Target, a DUF4625 domain-containing protein from Adhaeribacter aerolatus: MYLLVACKKDDKVYPIKTYLIESNEQITKMDNNWTDYLTKEIQIVKGNKSVHISLDMSATGVEGTPEIAFRAKVGTQYSNPSLVKWVTYNALEKPHAEFLIENVAAGKYDIGIQWKAITGSITTSQFHQSDSYNRVFIVEYPRN

Starting binder, a nanobody: EVQLVESGGGLVQAGGSLRLSCVASGITIEKSTMAWYRQPPGNERDWVATIYKDSIRAADSVKGRFTVSRDNAKNTLYLQMNSLEPEDTATYYCWDLGYRIWGQGTLVTVSS

The target site comprises strand residues Ile27, Thr28, Thr60, Thr123 and Thr124, and loop residues Gln26, Met30, Val62, Glu63, Asn90, Ala91, Leu92, Gly120, Ser125 and Gln126. Numbering is sequential along each chain, not by an antibody scheme.

All structures and binding outcomes here are computed, not measured. Each mutant is built on and compared with the template, the best design up to that point.

## Mutant 1

S32G + Y52F is predicted to be a severely compromised binder. In the template, CDR1 Ser32 hydrogen-bonds to target Gln26, and CDR2 Tyr52 rests against target Ile27 and Thr28. Each substitution removes a hydroxyl, but the mutant cannot be placed reliably, so the cause is unresolved.

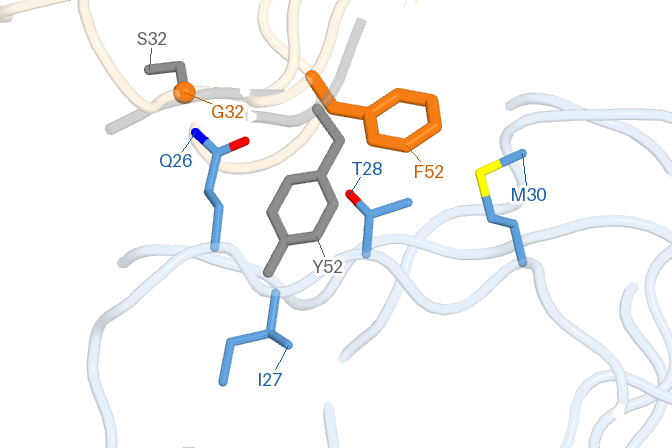
S32G + Y52F near target Gln26, Ile27, Thr28 and Met30, with old side chains gray, new ones orange and target residues blue. Throughout, dashed lines are the polar contacts of just the one model drawn; a bond that most other predictions lack is treated as absent in the text.

## Mutant 2

The binder receives Y52I + G98Y, and predicted binding declines steeply. The backbone of CDR3 Gly98 hydrogen-bonds to target Gln26 and Gln126, an approach that may leave no room for a ring. Position 52 also loses its aromatic side chain, and no dependable pose emerges to separate the effects.

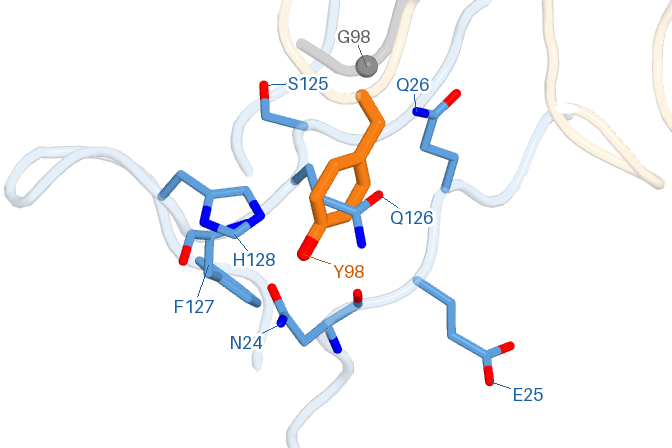
G98Y laid onto the template's pose, near target Gln26, Ser125 and Gln126.

## Mutant 3

For S32H + R57K, the predicted binding outlook is positive. His32 keeps the hydrogen bond to target Gln26 and adds packing against it. In CDR2, Lys57 preserves the salt bridge to target Glu63, trading arginine's contacts with Met30 for a hydrogen bond to Ser121. Framework contacts also shift, so the source of the gain is uncertain. This mutant becomes the template.

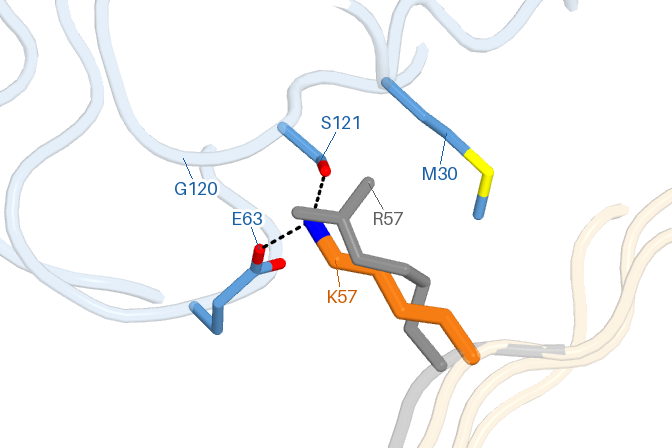
R57K with target Met30, Glu63, Gly120 and Ser121.

## Mutant 4

H32A + L97F is modelled as a weaker binder. Ala32 cannot hydrogen-bond through its side chain and only grazes target Gln26. In CDR3, Phe97 keeps leucine's packing on target Val62 and Thr123 and extends to Thr60 and Gly61. The lost histidine contact may outweigh this, or the ring may fit poorly.

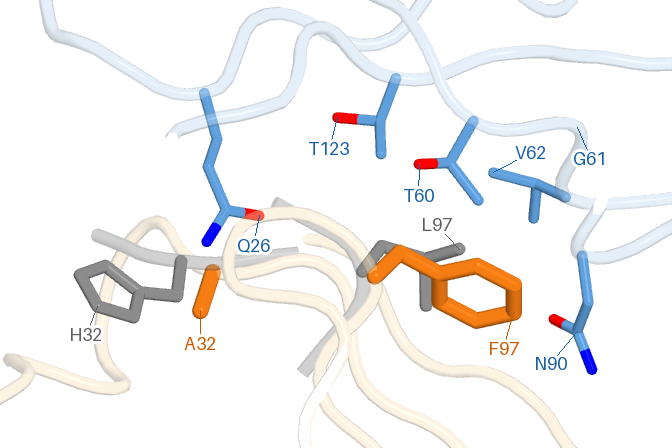
H32A + L97F with target Gln26, Thr60, Gly61, Val62 and Thr123.

## Mutant 5

With I56V, predicted binding is essentially unchanged. Neither side chain at this CDR2 position holds a contact with the target. Neighboring Lys57 loses its hydrogen bond to target Ser121, apparently at little cost. The template keeps Ile56.

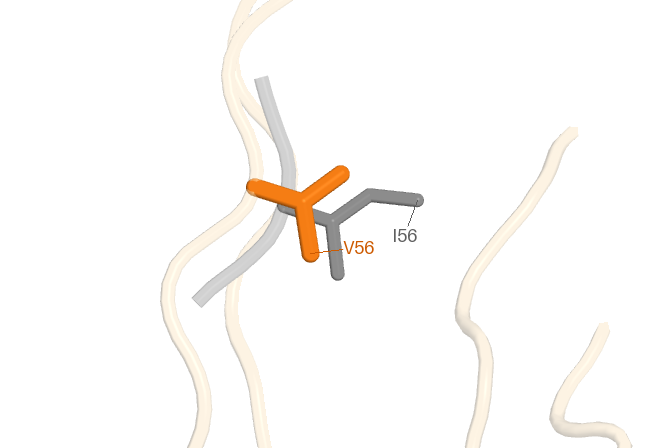
I56V, with no target residue close enough to draw.

## Mutant 6

For Y52F + R100F, the predicted outlook is weaker binding. Phe52 packs on target Thr28 and Met30 instead of Ile27 and Thr28. In CDR3, Arg100 hydrogen-bonds to target Thr60 and the Asn90 backbone, whereas Phe100 only packs, on Thr60 and Leu92. Losing those bonds is a plausible cause, though Phe52 may contribute.

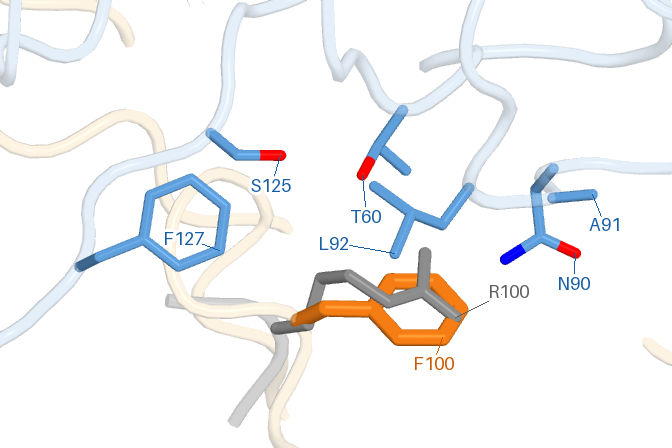
R100F with target Thr60, Asn90, Leu92 and Phe127.

## Mutant 7

T33S + Y99L is predicted to be an improved binder. CDR1 Ser33 keeps threonine's hydrogen bonds to target Gln26 and Thr28 and adds one to Thr123, perhaps because its hydroxyl turns more freely without the methyl. CDR3 Leu99 packs on target Gln126, where tyrosine lay against His128. Either could be responsible, and both enter the template.

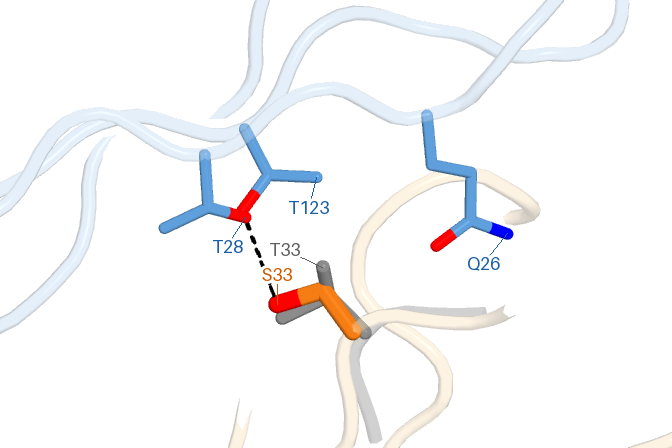
T33S with target Gln26, Thr28 and Thr123.

## Mutant 8

Introducing S55T leaves predicted binding about level. Serine and threonine at this CDR2 position both just brush target Met30, so the extra methyl seems to find little to do. Ser55 stays.

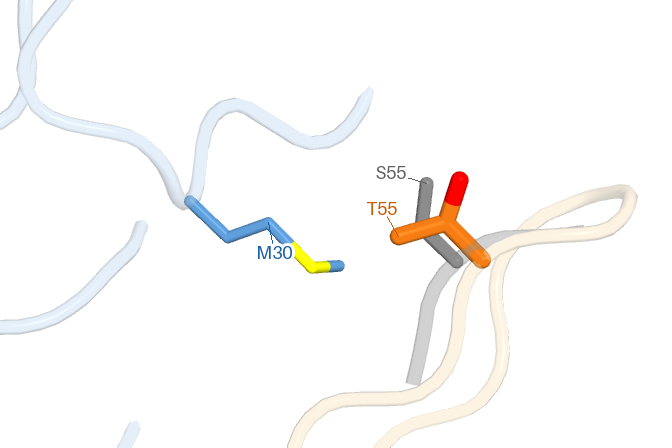
S55T beside target Met30.

## Mutant 9

For L97I, the computed binding outlook is favorable. Leu97 packs on target Val62 and Thr123 and makes a backbone hydrogen bond to Thr60. Ile97 gives up that bond but packs against all of these residues. The two side chains are isomers, so the gain probably reflects shape, with branching near the backbone suiting this patch of valine and threonines. Ile97 joins the template.

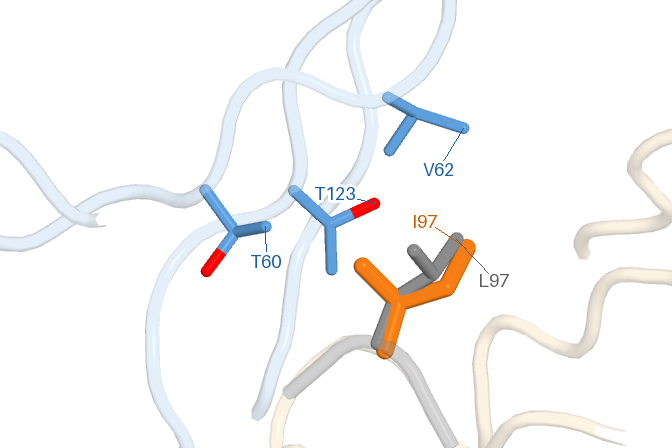
L97I with target Thr60, Val62 and Thr123.

## Mutant 10

H32Y + R100Y is modelled as a far weaker binder. His32, which now hydrogen-bonds to target Gln26 and Gln126, gives way to a tyrosine that merely packs on them. Tyr100 retains arginine's bond to the target Asn90 backbone, but loses the bond to Thr60 and the packing on Leu92. Both positions exchange hydrogen bonds for ring contact, which these polar partners seem not to favor.

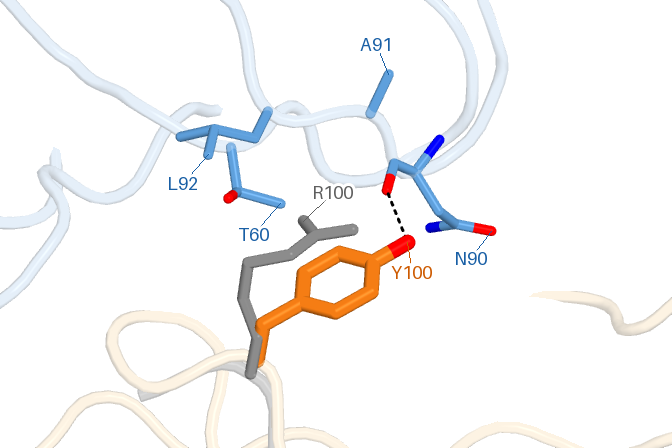
R100Y with target Thr60, Asn90, Ala91 and Leu92.

## Mutant 11

The binder receives S55G + I97L, and predicted binding falls sharply. Ser55 packs on target Met30 in the current template, while glycine hardly reaches it. Leu97 again bonds to target Thr60 through its backbone rather than packing on it. Undoing L97I probably explains part of the drop, and a more flexible CDR2 may add to it.

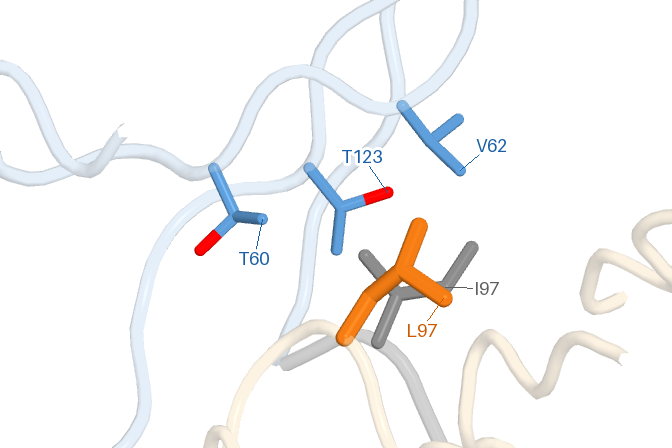
I97L with target Thr60, Val62 and Thr123.

## Mutant 12

For T50W, the modelled binding outlook is negative. CDR2 Thr50 touches target Met30, and tryptophan spreads onto Thr28 and Val62 as well. However, binder Lys57 stops packing on target Met30, and binder Trp95 on target Thr60. The large ring appears to gain its contacts at the expense of others.

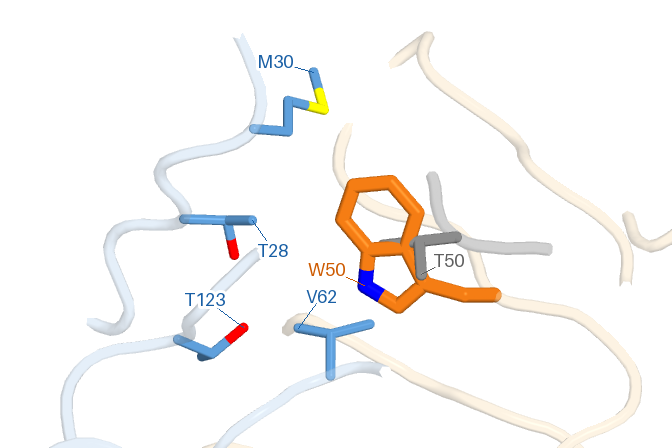
T50W with target Thr28, Met30, Val62 and Thr123.

## Mutant 13

S55A + I97T is predicted to be a compromised binder. Ala55 loses most of serine's contact with target Met30. Thr97 still packs on target Thr60 and Thr123 but no longer on Val62. Threonine branches like isoleucine yet is shorter and polar, suggesting that branching alone is not enough, although Ala55 may share the cost.

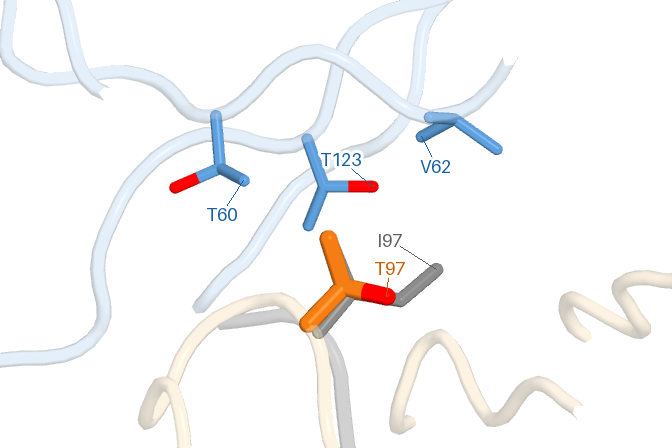
I97T with target Thr60, Val62 and Thr123.

## Mutant 14

With K57T + R100G, predicted binding declines heavily. Thr57 hydrogen-bonds to target Glu63 but lacks lysine's salt bridge and its bonds to the Met30 and Gly120 backbones. Gly100 loses arginine's hold on target Thr60, Asn90 and Leu92. Both long, positively charged side chains go together, so their shares are unknown.

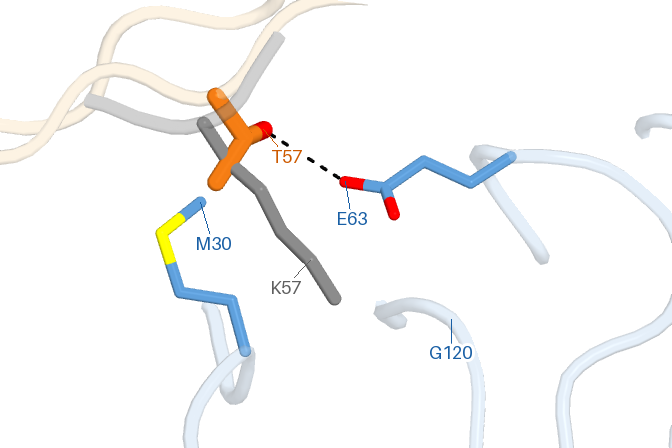
K57T with target Met30, Glu63 and Gly120.

## Mutant 15

For Y52K, the predicted outlook is much weaker binding. Tyr52 lays its ring against target Ile27 and Thr28, while the lysine mutant has no trustworthy pose. A flexible, charged chain is presumably a poor match for this uncharged stretch of strand.

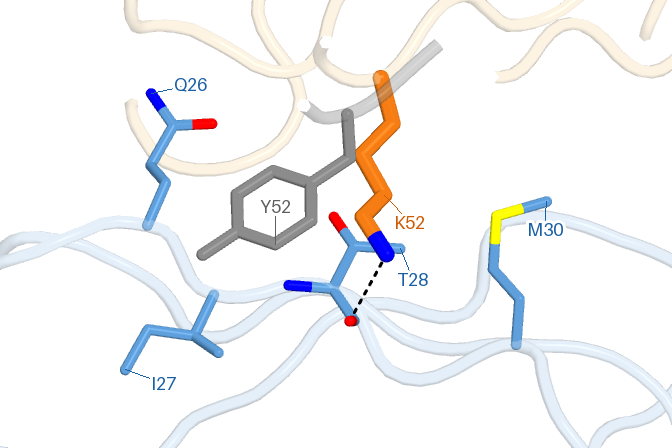
Y52K near target Gln26, Ile27, Thr28 and Met30.

## Mutant 16

T28D + A58Y is predicted to bind about as well as the template. Binder positions 28 in CDR1 and 58 in CDR2 make no lasting target contact before or after, which probably explains their tolerance of charge and bulk. Neither substitution is kept.

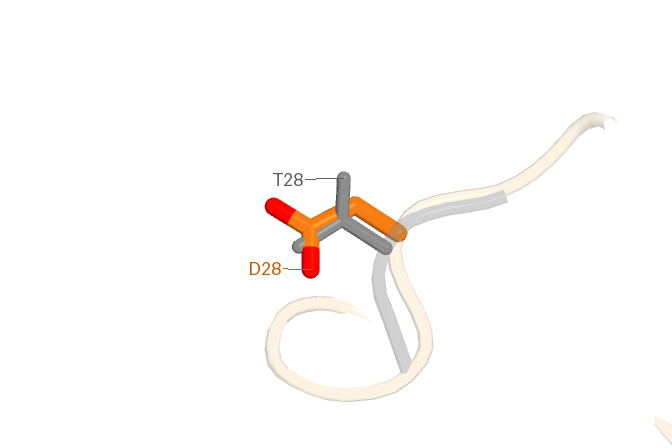
T28D, with no target residue close enough to draw.

## Resulting design

The best design carries S32H + T33S + R57K + L97I + Y99L and is predicted to bind far better than the starting nanobody, with a confidently modelled interface.

Final sequence: EVQLVESGGGLVQAGGSLRLSCVASGITIEKHSMAWYRQPPGNERDWVATIYKDSIKAADSVKGRFTVSRDNAKNTLYLQMNSLEPEDTATYYCWDIGLRIWGQGTLVTVSS

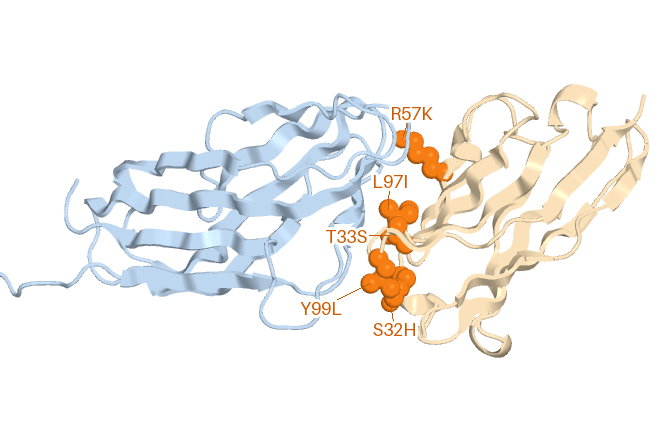
The final complex, with the target pale blue, the binder pale orange and side chains that differ from the start as orange spheres.

## What the predictions favor

The best-supported preferences, each tested alone, are isoleucine over leucine at binder position 97, against target Thr60, Val62 and Thr123; tyrosine over lysine at 52, against target Ile27 and Thr28; and threonine over tryptophan at 50.

Paired substitutions point, less firmly, to polar residues around this packing. Binder His32 and Ser33 hydrogen-bond around target Gln26, Lys57 supplies a positive charge for target Glu63, and Arg100 bonds to target Thr60 and Asn90. Binder Gly98 and Leu99 lie against target Gln126. Binder Tyr37, Trp47, Trp95 and Asp96 also contact the target but are untested.

The predictions argue against trading hydrogen bonds for aromatic packing at binder positions 32 and 100, adding bulk at 50 or 98, and probably trimming 55 to alanine or glycine. Positions 28, 56 and 58 tolerate the substitutions tried but offer no predicted gain.